User: How can an antibody grip a surface that mixes acidic loops, exposed strand backbone and hydrophobic patches? My target is a cystatin domain of human histidine-rich glycoprotein.

Target: VSPTDCSAVEPEAEKALDLINKRRRDGYLFQLLRIADAHLDRVENTTVYYLVLDVQESDCSVLSRKYWNDCEPPDSRRPSEIVIGQCKVIATRHSHESQDLRVIDFNCTTSSVSSALA

Starting Fv: VH: QVQLQESGPGLVKPSQTLSLTCSFSGFSVSDPKFLLGWIRQPSGKGLEWLAHINDKDDKRYNPSLKSRLTISKDTSKNQVSLKITSVTAADTAVYFCAHLGKIGYSLDYWGQGTLVTVSS VL: DIQMTQSTSSLSASVGDRVTITCRASQSVGRGLNWYQQKPGKAVKLLIYYASYLQSGVPSRFSGSGSGTDYTLTISSLQQEDFATYFCQQAAYRAPTFGQGTKLEIK

Predicted starting complex, target first:
């Protein structure tokens, strides 16, 4: 497993987050804040991606069927709780250039950021 | 290499419509990551976001100004435009266009700005 | 709207100084806080995003810290080219809002 430049895997990180969002059942679609870490491994005809993604809930419900790239942060004019998190992701792509990234496993840890005055 | 440049009239009379154009290279209005906005800065004052537009023609406007603002894009020219109707002296400012990166939601590339003065 | 406040409007310093500029949000913006450098006649430059991460091409003497409502930008050893206006911007909520800026002047 070798480290890789986070900018080199932006397409994979974006697709991985889209797939993670499709598996979420409640709340709002995550938007990507940054790629915190990226490693890859090449096994036979498969590239395995180990990604750490910093995320925040967007203004799109998980039920909206939108791609997270079309969503924006919550509207500041209504009460809302900012939910931020980090997703650790394992994804694979076959070398046949199928463009089919698959998420093998993921785990997201989230926390709420209160809007109450300190 | 991303570059943005604003173009505007320089001087506009009160009650007229101010029209601004952003030309850019290094990205396209049709890119899935396209998100471009307008920000202004009155002399000696802070920055104020005005509007932005994405690749799917979704538009957002500053609520305090939205009745006077129109943002649009021209796919054939790869340009974005902003119109402000019924201008007053309060609209005198340097106007910037800037790319809003969808990863991180930061204004990662800006133009140099164009000054617009509203004066009779 | 989220109000961003930079309590110091101008700051005098000498080359080599350590400089700290502060920004406060009217409500929590978490780590959704960016810093920009503005020089007259030039395009605004993104320095720091997500409160503490350096944009590509920005010198390592710049750093950011903070979360919640209180944030700082630090220049560890001020250089001649760093005399500029610095402003913060929150990115946790849509309609981006900006601090009014802190002008860093040569002493």
């Amino acid at each position: 497993v070798s480290p890789t430049d986070c900018s080199a895997v932006e397409p994979e990180a974006e697709k991985a987050l889209d797939l993670i969002n499709k598996r979420r059942r409640d709340g709002y679609l995550f938007q990507l804040l940054r790629i915190a870490d990226a490693h890859l491994d090449r096994v036979e005809n498969t590239t395995v991606y180990y990604l750490v993604l910093d995320v925040q809930e967007s203004d799109c419900s998980v039920l909206s069927r939108k791609y997270w790239n079309d969503c924006e942060p919550p509207d500041s004019r209504r009460p809302s709780e900012i939910v931020i998190g980090q997703c650790k992701v394992i994804a694979t792509r076959h070398s046949h250039e199928s463009q089919d990234l698959r998420v093998i496993d993921f785990n997201c840890t989230t926390s709420s950021v209160s809007s109450a005055l300190a | 290499q991303v570059q943005l440049q604003e173009s505007g009239p320089g001087l506009v009379k009160p009650s007229q419509t101010l029209s601004l154009t952003c030309s850019f290279s290094g990205f396209s209005v049709s890119d899935p990551k396209f998100l471009l906005g307008w920000i202004r800065q009155p002399s000696g004052k802070g920055l104020e976001w005005l509007a932005h537009i994405n690749d799917k023609d979704d538009k957002r406007y500053n609520p305090s100004l939205k009745s006077r603002l129109t943002i649009s894009k021209d796919t054939s020219k790869n340009q974005v435009s902003l119109k402000i109707t019924s201008v007053t002296a309060a609209d005198t400012a340097v106007y910037f266009c800037a790319h809003l990166g969808k990863i991180g939601y930061s204004l990662d590339y800006w133009g140099q700005g164009t000054l617009v003065t509203v004066s009779s | 709207d989220i109000q961003m406040t930079q309590s110091t409007s101008s700051l005098s310093a000498s080359v080599g100084d350590r400089v700290t500029i502060t920004c406060r949000a009217s409500q929590s913006v978490g780590r959704g806080l960016n810093w920009y450098q503005q020089k007259p006649g030039k395009a605004v430059k993104l320095l720091i995003y997500y409160a503490s991460y350096l944009q590509s091409g920005v010198p390592s003497r710049f750093s950011g810290s903070g979360s919640g409502t209180d944030y700082t930008l630090t220049i560890s050893s001020l250089q001649q080219e760093d005399f500029a206006t610095y402003f913060c911007q929150q990115a946790a909520y849509r309609a981006p809002t900006f601090g009014q800026g802190t002008k860093l002047e040569i002493k």

Expert: It must match charges and cover nonpolar surface without stranding polar groups. All structures and outcomes here are computed predictions, not assay results. H: and L: mark the binder's heavy and light chains, target residues have no prefix, and numbering is sequential along each chain. Each variant is compared with the template, the best design so far.

User: What does H:H52F/L:G30L/L:A92M do?

Expert: It scores level with the start, which remains the template. L:Leu30 rests on Val113 and L:Met92 on Gln56 and Ile82, but H:Phe52 loses the histidine's hydrogen bond to Glu72. Added packing may offset that loss.

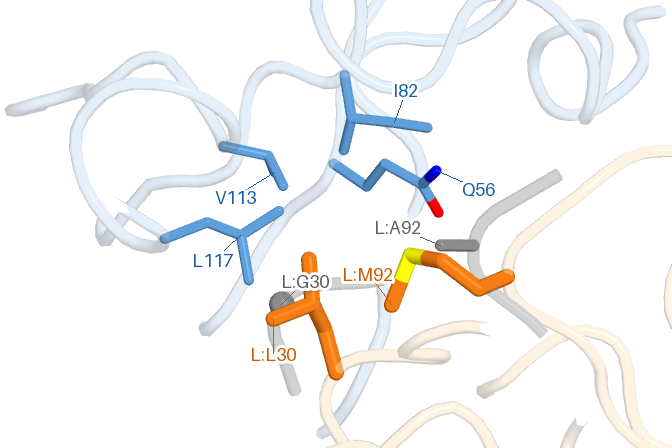
L:A92M and L:G30L near Gln56, Ile82 and Val113, with old side chains gray, new ones orange and target residues blue. Here and below, any dashes link polar atoms that lie close in one sampled model; the text goes by what most predictions agree on, which may be fewer bonds.

User: And H:K102Y/L:Y93N?

Expert: The modelled interaction gets far weaker. In the template, H:Lys102 hydrogen-bonds to the Asn69 backbone, and L:Tyr93 lies against Pro74, Ser76 and Ile82. The variant cannot be placed reliably, so no new contacts explain the drop.

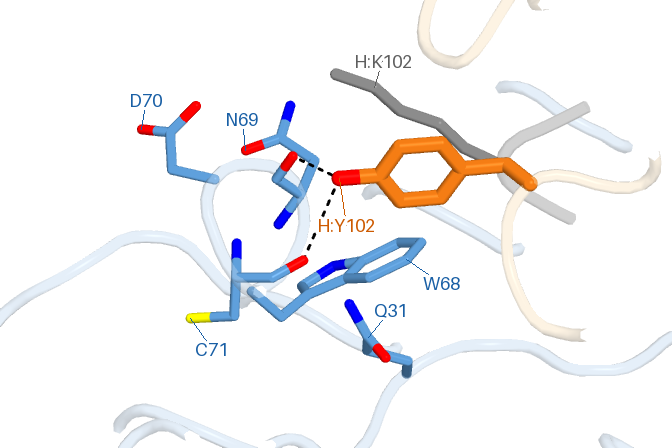
H:K102Y near Trp68, Asn69 and Asp70.

User: What about H:L100R/L:G32V/L:Y53T?

Expert: This scores far above the template and replaces it. Two previously idle positions engage: H:Arg100 forms a salt bridge with Glu72, and L:Val32 covers Leu33. L:Thr53 keeps a hydrogen bond to Arg34 without the tyrosine's packing. Matching both an acidic loop and a hydrophobic strand residue plausibly helps, though no substitution is isolated.

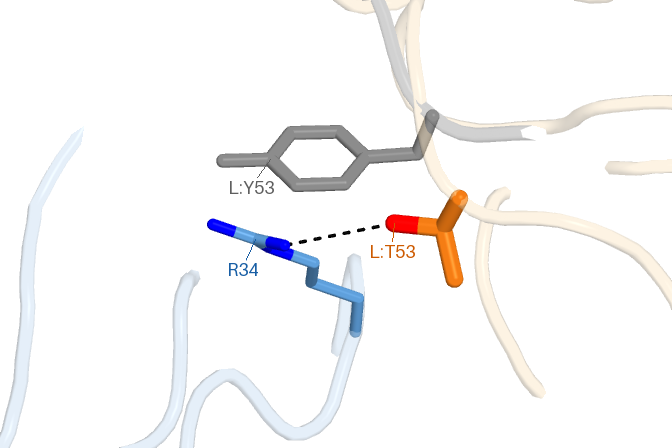
L:Y53T beside Arg34.

User: How does L:Y49L/L:A92H fare?

Expert: It is expected to hurt. L:His92 adds a hydrogen bond to Gln56 and reaches Val113, but framework residue L:Leu49 only grazes Arg34, which the tyrosine lay against. Losing that aromatic contact may outweigh the additions.

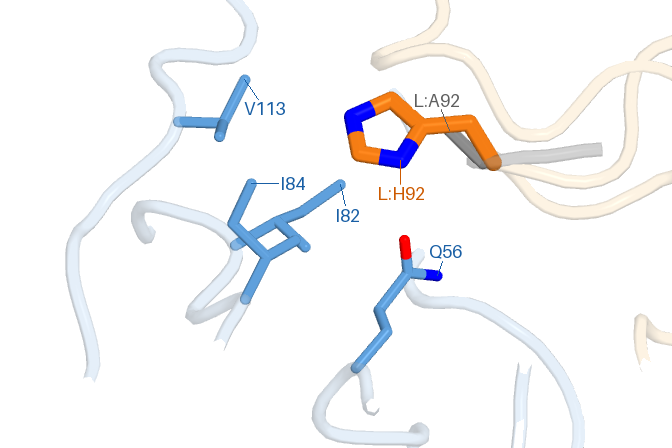
L:A92H among Gln56, Ile82 and Val113.

User: And H:Y105L/L:A92L?

Expert: The modelled interaction gets slightly stronger, and both substitutions carry forward. H:Leu105 keeps Gln31 and Pro73 but releases Leu33. L:Leu92 retains the backbone bond to Gln56 and extends from Ile82 to Val113, a nonpolar patch that probably suits leucine.

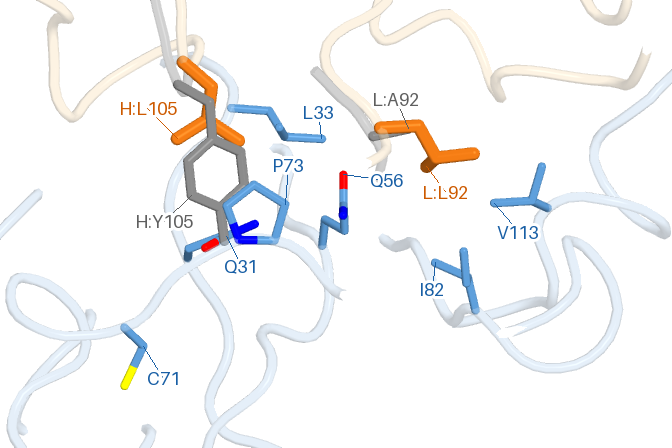
H:Y105L and L:A92L with Gln31, Pro73, Ile82 and Val113.

User: What happens with H:I103W/H:G104I?

Expert: The prediction hardly moves, so the template stays. In CDR-H3, H:Trp103 keeps Glu10 and Leu32 while adding Glu14, Arg34, Ile35 and Trp68. H:Ile104 touches Leu33 but loses glycine's backbone hydrogen bonds with Leu32 and Leu33, and the H:Arg100 salt bridge goes too. Gains and losses seem to cancel.

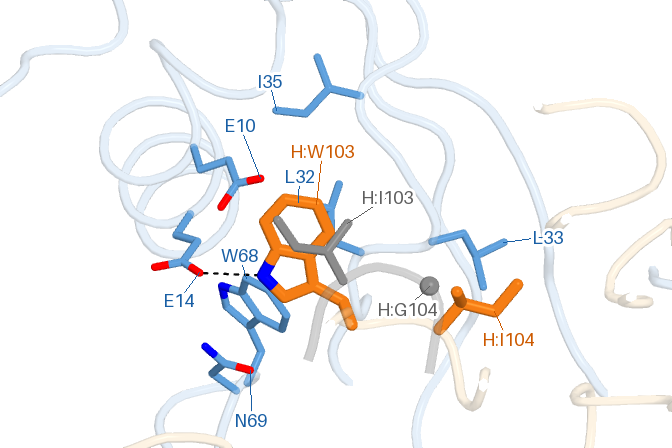
H:I103W and H:G104I near Glu14, Leu32 and Leu33.

User: And H:K102W/H:G104L/L:R94K?

Expert: It scores below the template. H:Trp102 hydrogen-bonds to Glu10 and Glu14 where lysine made little contact, and L:Lys94 preserves the salt bridges to Asp59 and Asp75. However, H:Leu104 gives up the strand pairing, and salt bridges to Asp70 and Glu72 disappear, which may explain the decline.

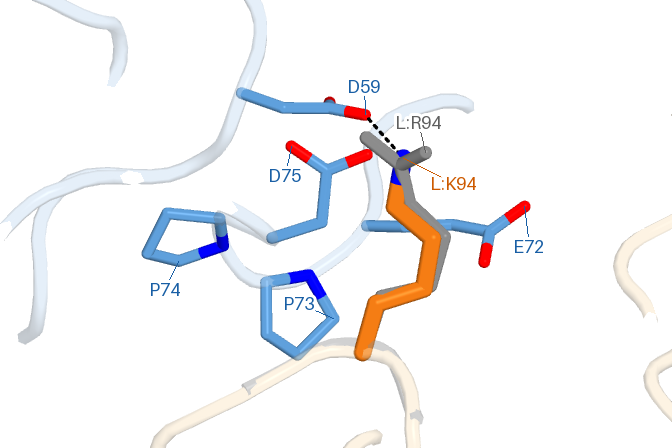
L:R94K near Asp59, Glu72 and Asp75.

User: What of H:K102Y/L:S28W/L:Y93K?

Expert: It ties with the template and is not kept. H:Tyr102 settles against Trp68 and Asn69. L:Trp28 trades a bond to the Val113 backbone for packing around Pro79, Ile84 and Val113, while L:Lys93 bonds to loop backbone but leaves Ile82. Tolerance of H:Tyr102 here casts suspicion on L:Y93N in the earlier drop, although the templates differ.

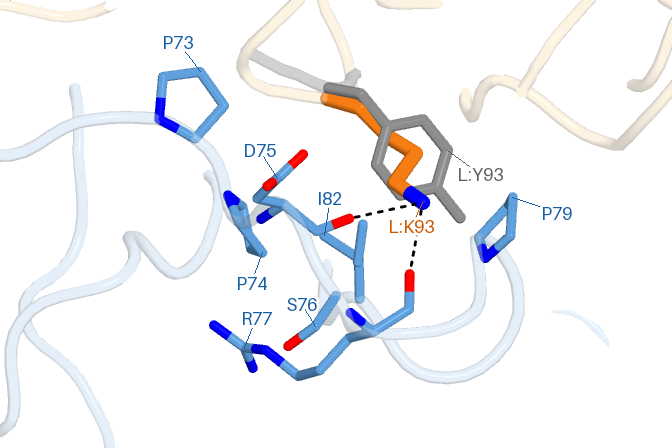
L:Y93K beside Asp75, Arg77 and Ile82.

User: How about H:G104K/L:G30V?

Expert: The modelled interaction gets weaker. L:Val30 gains packing on Ile84 and Val113, but H:Lys104 loses the backbone bonds to Leu32 and Leu33. Isoleucine and leucine lose them too, suggesting that glycine's small size or flexibility lets the loop pair with this strand.

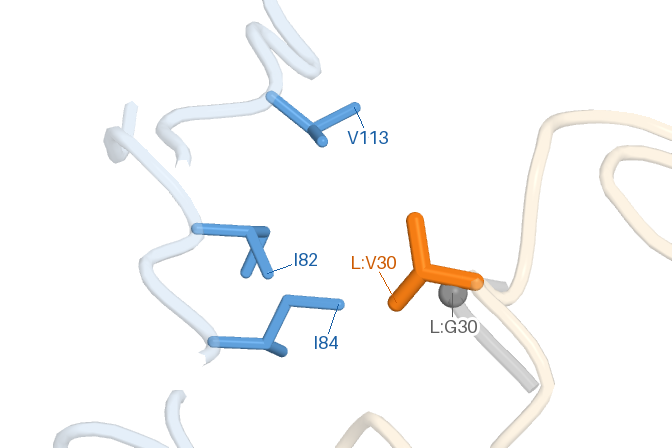
L:G30V near Ile82, Ile84 and Val113.

User: And L:Q27L/L:V32T/L:R94F?

Expert: No clear change is predicted. L:Leu27 still meets Pro79, and L:Thr32 keeps Leu33 while bonding to Gln56. L:Phe94 forfeits the salt bridges to Asp59 and Asp75 yet retains loop packing and the backbone bond to Pro74. H:Arg60 picks up Asp59, perhaps compensating.

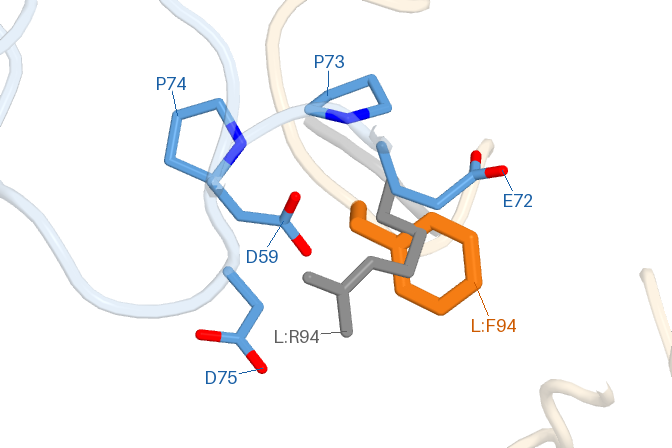
L:R94F with Asp59, Pro74 and Asp75.

User: What does L:Q27Y/L:L92I do?

Expert: It scores about the same as the template. L:Tyr27 touches Pro79 as glutamine does, and L:Ile92 preserves leucine's contacts with Gln56, Ile82 and Val113, consistent with a conservative exchange.

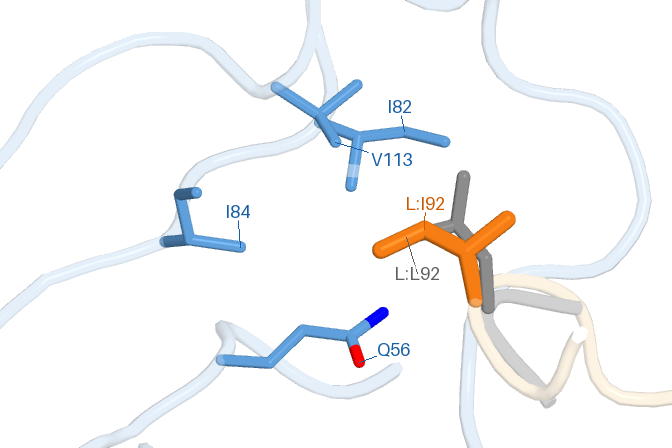
L:L92I among Gln56, Ile82 and Val113.

User: And H:L105N/L:G30A?

Expert: This is expected neither to help nor to hurt. H:Asn105 turns packing on Gln31 into a hydrogen bond, and L:Ala30 reaches Ile84 and Val113. Hydrogen bonds from L:Ser28 and L:Thr53 vanish, possibly cancelling any gain.

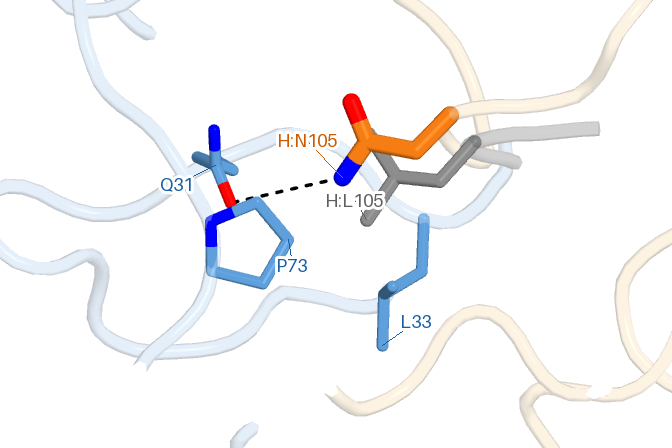
H:L105N near Gln31, Leu33 and Pro73.

User: What about H:L35I/H:D58I/L:L92T?

Expert: The result is level, and the template stands. Both heavy-chain positions stay at the fringe of the interface. L:Thr92 keeps the backbone bond to Gln56 but loses Ile82 and Val113, while H:Arg60 replaces H:Arg100 in pairing with Glu72. The contacts do not clearly explain why the lost packing costs so little.

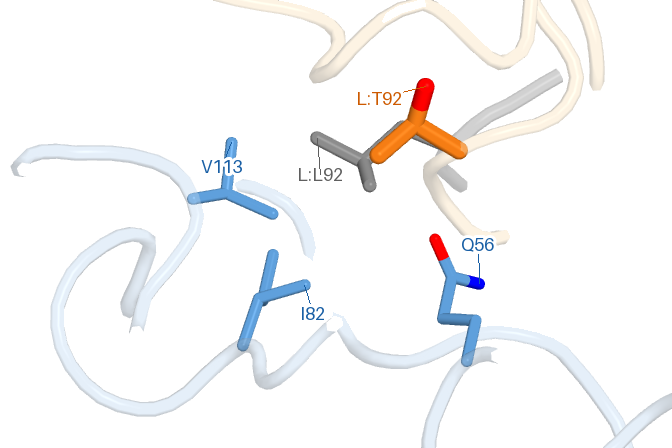
L:L92T beside Gln56, Ile82 and Val113.

User: And H:L35I/H:L105R?

Expert: It scores slightly above the template and takes its place. H:Arg105 stays against Pro73 and hydrogen-bonds to Gln31 and Gln56, which leucine's side chain cannot do. H:Ile35 only brushes Asn69, so the long hydrogen-bond donor is the likelier contributor, though it is not tested alone.

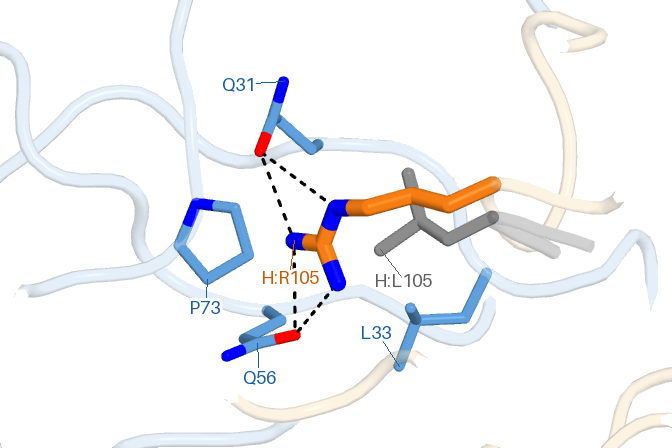
H:L105R with Gln31, Gln56 and Pro73.

User: Which design ranks highest overall?

Expert: That one, which carries H:L35I/H:L100R/H:Y105R and L:G32V/L:Y53T/L:A92L. It scores far above the start, with a confidently modelled interface.

Its sequence: VH: QVQLQESGPGLVKPSQTLSLTCSFSGFSVSDPKFILGWIRQPSGKGLEWLAHINDKDDKRYNPSLKSRLTISKDTSKNQVSLKITSVTAADTAVYFCAHRGKIGRSLDYWGQGTLVTVSS VL: DIQMTQSTSSLSASVGDRVTITCRASQSVGRVLNWYQQKPGKAVKLLIYYASTLQSGVPSRFSGSGSGTDYTLTISSLQQEDFATYFCQQALYRAPTFGQGTKLEIK

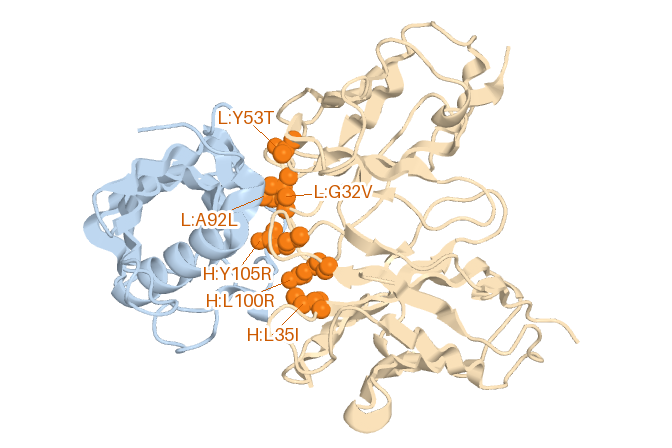
The whole complex, with the target pale blue, the binder pale orange and side chains that differ from the start as orange spheres.

User: So what does this target want from a binder?

Expert: The predictions favor positive charge facing the acidic loops: H:Arg100 at Glu72, H:Lys56 at Asp70, and L:Arg94 at Asp59 and Asp75, although a variant with phenylalanine there holds level. Along the strands, they favor H:Gly104 for backbone pairing, a long donor at H:105 for Gln31 and Gln56, and a small branched residue at L:32 against Leu33, with L:Tyr50 covering Leu33 and Arg34. Aliphatic side chains suit H:103 at Leu32 and L:92 at Ile82 and Val113, though both positions tolerate alternatives.

They argue against replacing H:Gly104 and, less certainly, against L:Y49L and L:Y93N. Extra packing from L:28 or L:30 brings no net predicted gain in these combinations. Because the substitutions come in groups, each preference remains an inference.